Client: The target is a DUF4279 domain-containing protein from Caryophanon tenue: MAQTTLYAYLQFRGNDDFPLEVVTERLGIEPTTTWKVGDRVREIMPLERFYTSWEYKVAKRETRYVEDVLQPIYDLFSTKATMICALKEELQMDVHIALVMEVEQGDMPGFEVTAAYSQFLSSIGASLDVDMYIYPFEEREMDA

The starting nanobody is: EVQLVESGGGLVQAGGSLRLSCVASGITLSDYSVAWYRQPPGNERDWVATIWKEKPFYADSVKGRFTVSRDNAKNTLYLQMNSLEPEDTATYYCWDRKNKIWGQGTLVTVSS

In silico complex, binder last:
């Protein structure tokens, strides 16, 4: 039976081809995924990225507790707020945090934005985007 | 065919200066993000300097000593290295992130 999973990521986005290596150097944090505007989405398709992205993703986990994927982002980035704000201005980029919920069997996560997390978001000027995918209930008649 | 060719490396005493060049062909440098990296002997390649929107950016270890510049008419990226230290000894590379192309590198050796 499928289990509810969560993941989260922090992403810097910009319309220009801002230098990703500057973000990495200044933060001292390696991104999990990057691309530049104009990069192909797939080698065999003509689709190109329309923005540049520096992303740090907390990998998907089987959990109902949003802090399991949000706290690692807080721990890593909350002490760097002054540098993040400087980078946003210098490199003409924005910062976003996303929480993705893949809900199985009606097993809904609780969701609380703590005062500390709210202050963190405000300190870096980040939105928190919550994407919820609520799947239909399934009944397994047979394992096979 | 895309090529990046570095030159200007050599042996220099500590406190000395060198100017590296990276000449691009098959691409226009003003249309692409091209940067300087270096690989010390036995180590990974480290970012050194980038130009973006006519603004230079530097790794902390070289700030104040190195200057990156670009001559779009000559399709050339430069790295002026002053106050060289033995830890600057490395092979220096241009890198074009869009095409994922490295140059062949130019060796800089700084003796004490």
């Amino acid at each position: 039976m499928a289990q509810t999973t969560l993941y989260a990521y922090l992403q810097f986005r910009g319309n220009d081809d801002f230098p990703l290596e500057v973000v990495t150097e200044r933060l001292g944090i390696e991104p999990t995924t990057t691309w530049k505007v104009g990069d192909r989405v797939r080698e065999i398709m003509p689709l190109e990225r329309f923005y540049t992205s520096w992303e740090y993703k907390v990998a998907k986990r089987e959990t109902r507790y949003v802090e399991d994927v949000l706290q690692p982002i807080y721990d890593l980035f909350s002490t760097k707020a002054t540098m993040i704000c400087a980078l946003k201005e210098e490199l003409q980029m924005d910062v976003h945090i996303a929480l993705v919920m893949e809900v199985e069997q009606g097993d809904m996560p609780g969701f609380e934005v703590t005062a500390a997390y709210s202050q963190f978001l405000s300190s870096i000027g980040a939105s928190l985007d919550v994407d919820m995918y609520i799947y239909p209930f399934e009944e397994r008649e047979m394992d096979a | 065919e895309v090529q990046l060719v570095e030159s200007g490396g050599g042996l220099v005493q500590a406190g000395g200066s060198l100017r590296l060049s990276c000449v691009a062909s098959g691409i226009t440098l003003s249309d692409y993000s091209v940067a300087w990296y270096r690989q010390p002997p036995g180590n990974e390649r480290d970012w050194v300097a980038t130009i973006w929107k006519e603004k230079p950016f530097y790794a902390d270890s070289v700030k104040g000593r190195f200057t990156v510049s670009r001559d779009n008419a000559k399709n050339t990226l430069y790295l002026q290295m002053n106050s060289l230290e033995p830890e600057d000894t490395a092979t220096y590379y241009c890198w074009d992130r869009k095409n994922k192309i490295w140059g062949q590198g130019t060796l800089v050796t700084v003796s004490s």

Where do they meet?

Consultant: All structures and effects here are computed predictions and may not reflect real binding. Numbering runs sequentially along each chain, without an antibody scheme.

The target offers a hydrophobic patch of F18, P19, V22 and L91, bordered by acidic D16, D17, E21, E25 and E90, along with R26, K36 and Q92. The binder's CDR2 lays W52 and F57 on the patch, while its framework W47 rests against the neighboring helix.

Client: What does W52V do to predicted binding?

Consultant: Decline, a large one. Binder W52 lies against target D17, F18, P19 and L91 and hydrogen-bonds to D17. With valine, no reliable pose emerges, probably because it can neither span that surface nor donate a side-chain hydrogen bond.

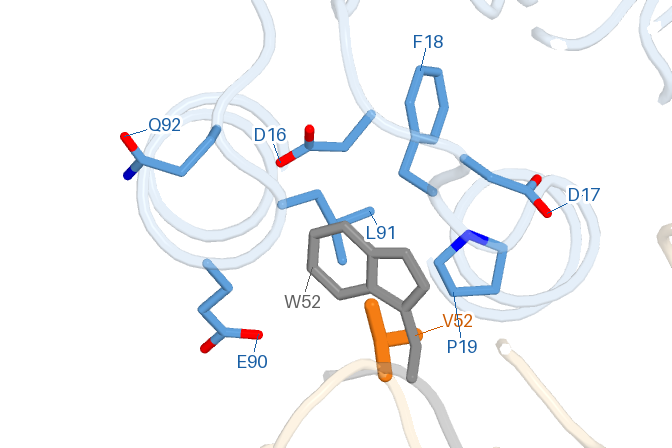
W52V near target D17, F18, P19 and L91, with the old side chain gray, the new one orange and target residues blue. Only one of the repeated predictions is pictured each time, with dashes for its possible hydrogen bonds; the text counts only contacts that most of the models share.

Client: Is predicted binding up, down or flat with T50R+W52F?

Consultant: Far down. In CDR2, T50 hydrogen-bonds to target E21, and W52 to D17. Arginine is much bulkier than threonine, and phenylalanine lacks tryptophan's ring NH. Either replacement could explain why this design has no convincing placement.

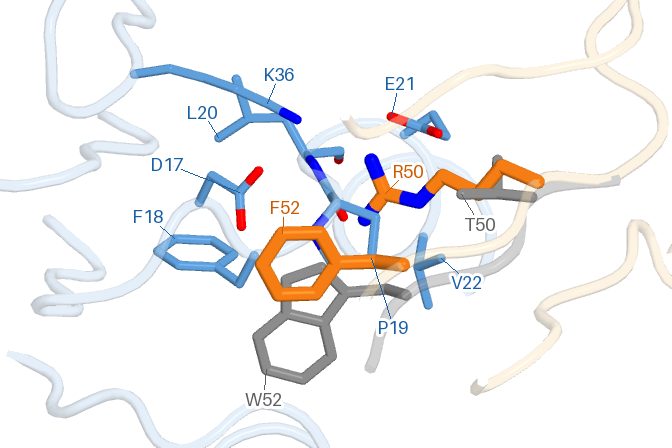
T50R+W52F laid onto the earlier pose, near target D17, P19 and E21.

Client: Does A35L+F57S tighten or loosen the modelled complex?

Consultant: It loosens it. Originally, A35 in CDR1 grazes target E21, and F57 covers target P19, V22, E90 and L91. Now the binder sits differently, with L35 against target F50 and S57 brushing target N15 and V37. Losing the ring may release the patch, though neither replacement is isolated.

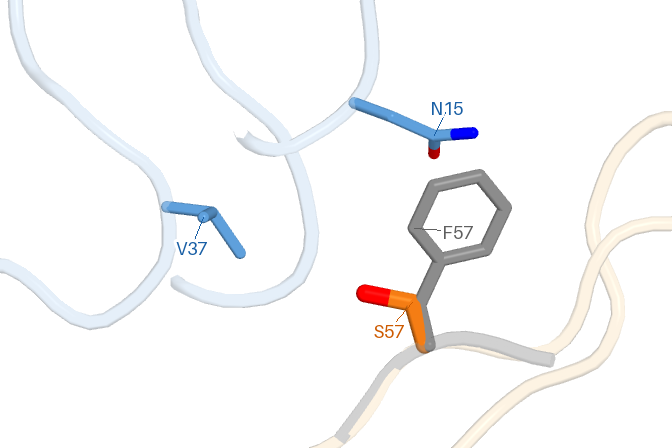
F57S near target N15 and V37, with the old binder laid onto the new pose.

Client: What is the prediction for F57L?

Consultant: Decline, and steep. Leucine remains hydrophobic, yet no dependable pose results. The surface around target V22 and L91 seems to need phenylalanine's broad, flat ring.

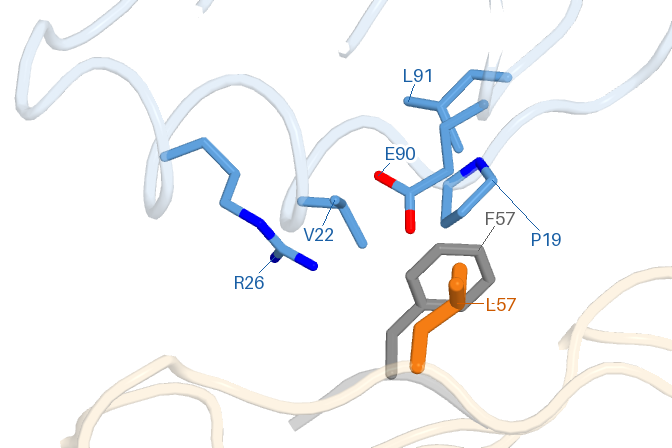
F57L beside target P19, V22, E90 and L91.

Client: Up, down or flat for K100N?

Consultant: Up, in the prediction, making this the running best. Neither side chain at this CDR3 position steadily contacts the target. Elsewhere, binder R97 gains a salt bridge to target D17 and hydrogen bonds to the D17 and F18 backbones. Binder S33 loses its hydrogen bond to target K36, and F57 its contact with P19. The benefit looks indirect, perhaps through a shift in CDR3.

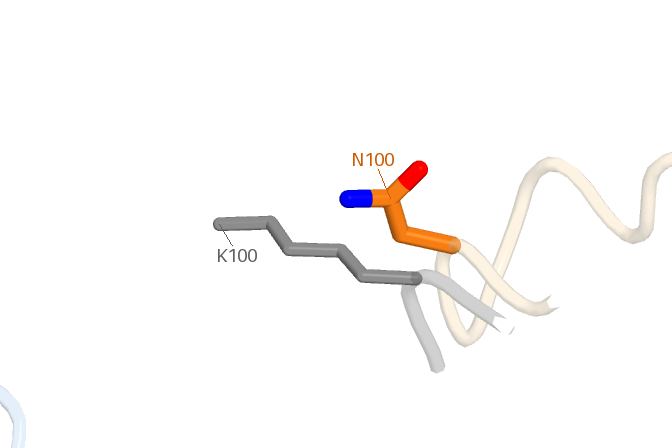
K100N, with no target residue close enough to draw.

Client: With K100N kept, does W52R tighten or loosen things?

Consultant: It greatly loosens the modelled complex, leaving no trustworthy pose. Arginine might seem suited to nearby target D17, but its flexible, charged chain presumably cannot replace tryptophan's ring against target F18, P19 and L91.

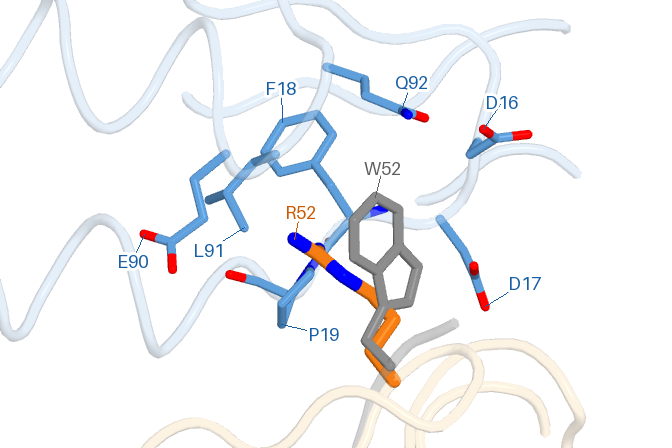
W52R laid onto the earlier pose, near target D17, F18, P19 and L91.

Client: How would you sum up V34T+T50I?

Consultant: A predicted improvement, and both join the running best. Position 34 in CDR1 has no steady target contact either way. I50 trades threonine's hydrogen bond to target E21 for packing against P19 and E21. Binder Y37 now hydrogen-bonds to E21, W47 does so to E25, and F57 regains P19. Isoleucine plausibly extends the hydrophobic contact while tyrosine satisfies the acid, but the credit cannot be divided between the replacements.

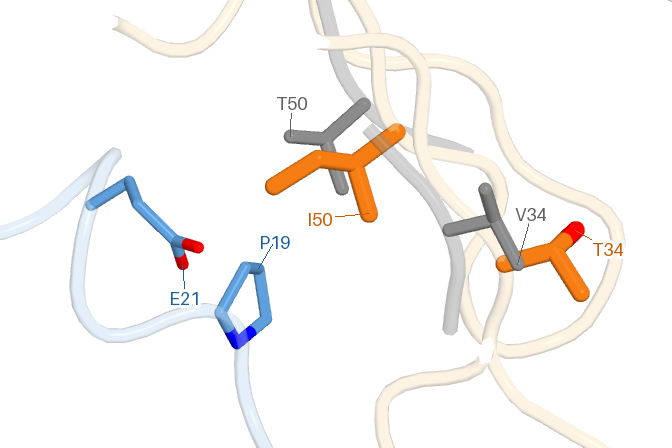
V34T+T50I with target P19 and E21.

Client: Does S33A send expected binding up, down or nowhere?

Consultant: Sharply down. Both serine and alanine at this CDR1 position only skim target D17. Binder W47 loses its hydrogen bond to target E25, and I50 its packing on E21. The hydroxyl may help organize the loops, but the contacts hardly explain so large a drop.

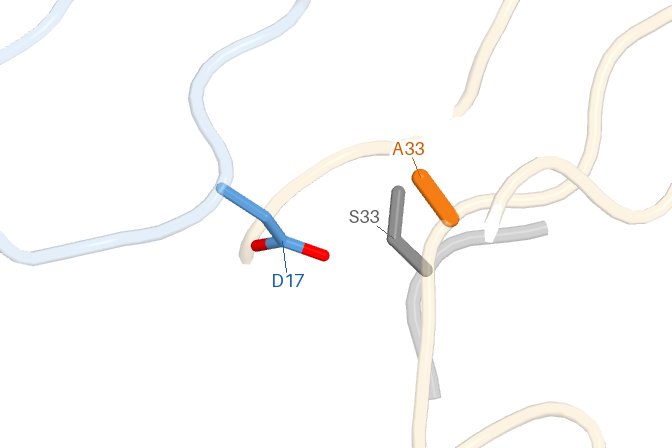
S33A beside target D17.

Client: Is the modelled complex tighter or looser with W95Q?

Consultant: Tighter, so the running best takes W95Q. In CDR3, W95 only grazes target E21, and glutamine makes no lasting contact. Binder R97 even loses a salt bridge to E21, so the contacts leave this gain unexplained.

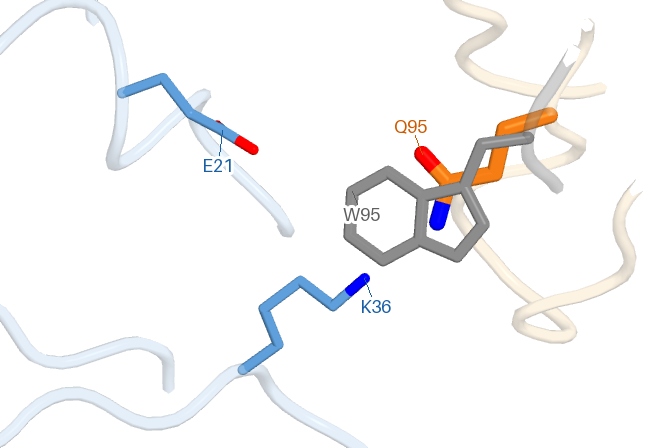
W95Q near target E21 and K36.

Client: Which word describes F57R+R97N?

Consultant: Decline, predicted to be severe, with no credible pose. Arginine puts a charge where binder F57 covers the hydrophobic patch. Asparagine removes the charge and reach with which binder R97 pairs with target D17 and lies against P19. Both could contribute.

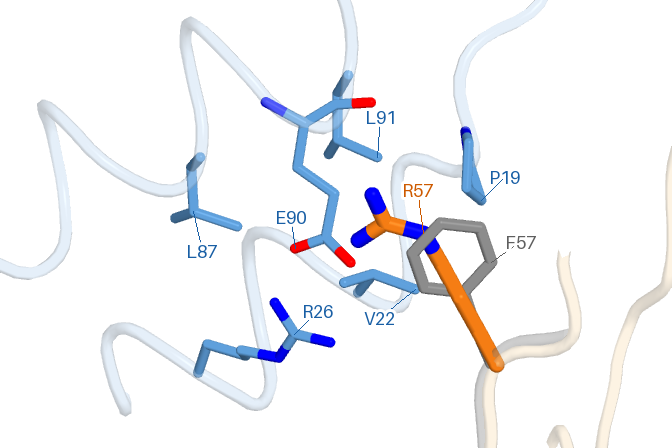
F57R laid onto the earlier pose, near target P19, V22, E90 and L91.

Client: Which way does predicted binding move with Y58F?

Consultant: It stays about flat, so Y58 remains. Neither ring at this CDR2 position steadily touches the target, which may make the hydroxyl dispensable. Binder K55 gains a salt bridge to target E90 without evident benefit.

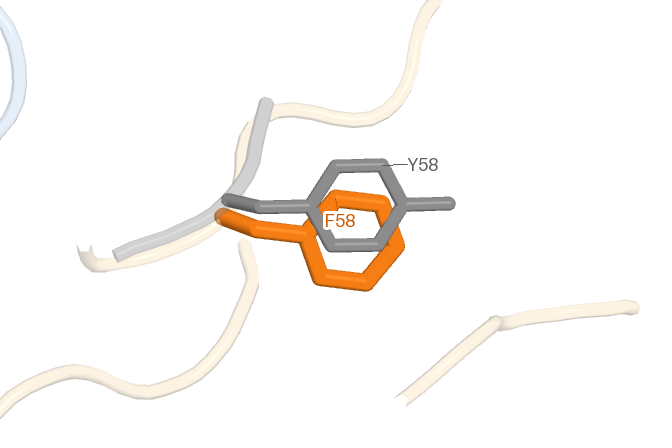
Y58F, with no target residue near enough to show.

Client: Does W52K+K53Y tighten or loosen the computed complex?

Consultant: It loosens it greatly, and the binder cannot be placed reliably. Besides losing W52's ring, the design gives up K53, which forms a salt bridge with target D16 and a hydrogen bond with Q92. Other replacements of W52 are very costly alone, so K53Y's share is unknown.

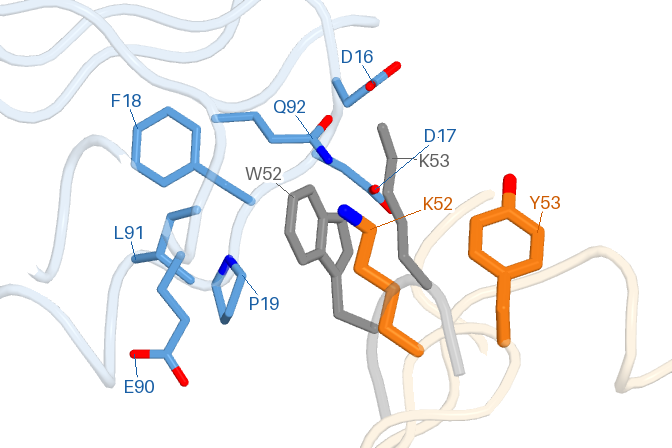
W52K+K53Y laid onto the earlier pose, near target D16, D17, L91 and Q92.

Client: Your short verdict on R97Y?

Consultant: A predicted decline. Tyrosine lies against target D17, F18, P19 and K36 and hydrogen-bonds to the F18 and L20 backbones, but forfeits arginine's salt bridge to D17. Binder W47 also loses its hydrogen bond to E25, while I50 and F57 lose some packing. Charge pairing apparently suits this acidic edge better than another ring.

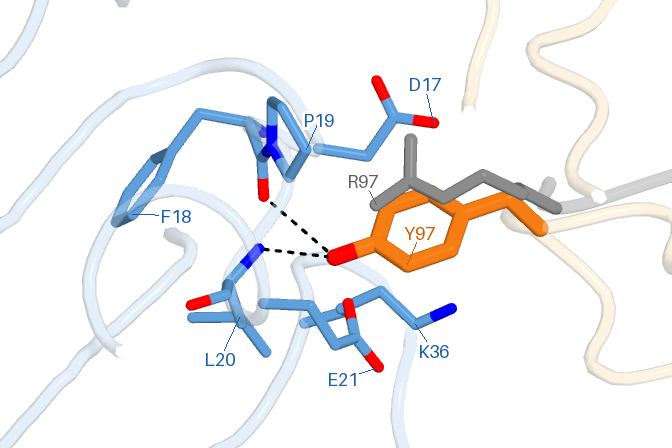
R97Y among target D17, F18, P19, L20 and K36.

Client: And D31E: up, down or flat?

Consultant: Essentially flat in the prediction, so D31 stays. This CDR1 replacement preserves the charge, and neither acid holds a contact with the target.

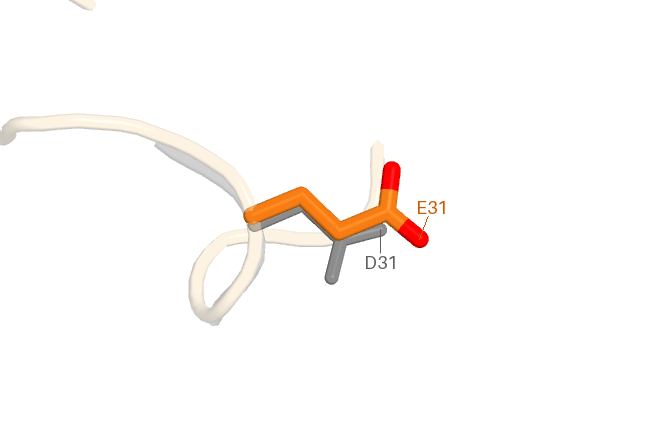
D31E, with no target residue within drawing range.

Client: Does the modelled complex tighten or loosen with S33D+F57I?

Consultant: It loosens a great deal, and no clear pose remains. Aspartate puts a negative charge where binder S33 brushes target D17, inviting repulsion, while isoleucine removes the ring covering target V22 and L91. Either might be responsible.

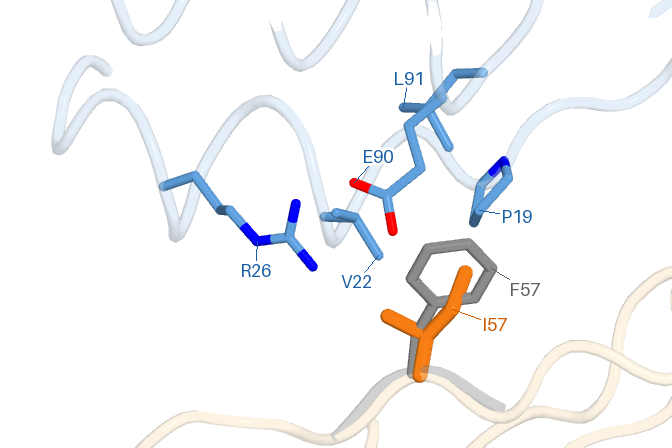
F57I laid onto the earlier pose, near target P19, V22, E90 and L91.

Client: Which design is best overall?

Consultant: V34T+T50I+W95Q+K100N, which is predicted to bind far better than the start, with a confidently modelled interface: EVQLVESGGGLVQAGGSLRLSCVASGITLSDYSTAWYRQPPGNERDWVAIIWKEKPFYADSVKGRFTVSRDNAKNTLYLQMNSLEPEDTATYYCQDRKNNIWGQGTLVTVSS

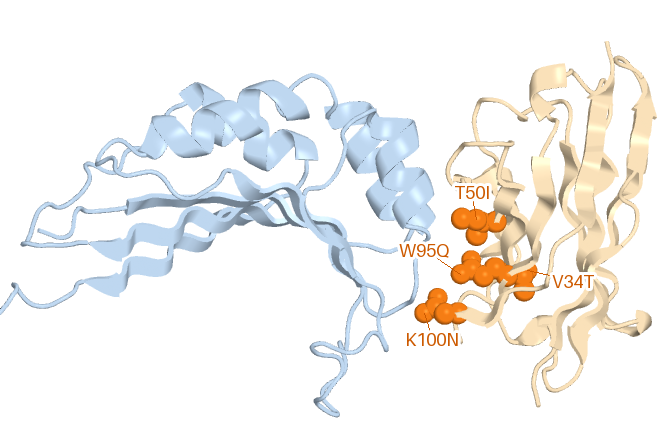
The final complex, with the target pale blue, the binder pale orange and side chains changed from the start as orange spheres.

Client: What does this target want from a binder?

Consultant: The predictions favor an aromatic center, with binder W52 and F57 covering the patch around target P19 and L91. Hydrophobic I50 fits alongside, though its benefit appears only together with T34.

Around that center, they favor positive charges and hydrogen-bond donors facing the target's acids: binder K53 to D16, R97 to D17, Y37 to E21 and W47 to E25. They also prefer serine at binder position 33, glutamine at 95 and asparagine at 100, despite little direct contact.

They argue against aliphatic or charged replacements at 52 and 57, alanine at 33, and trading R97's charge for tyrosine's extra packing.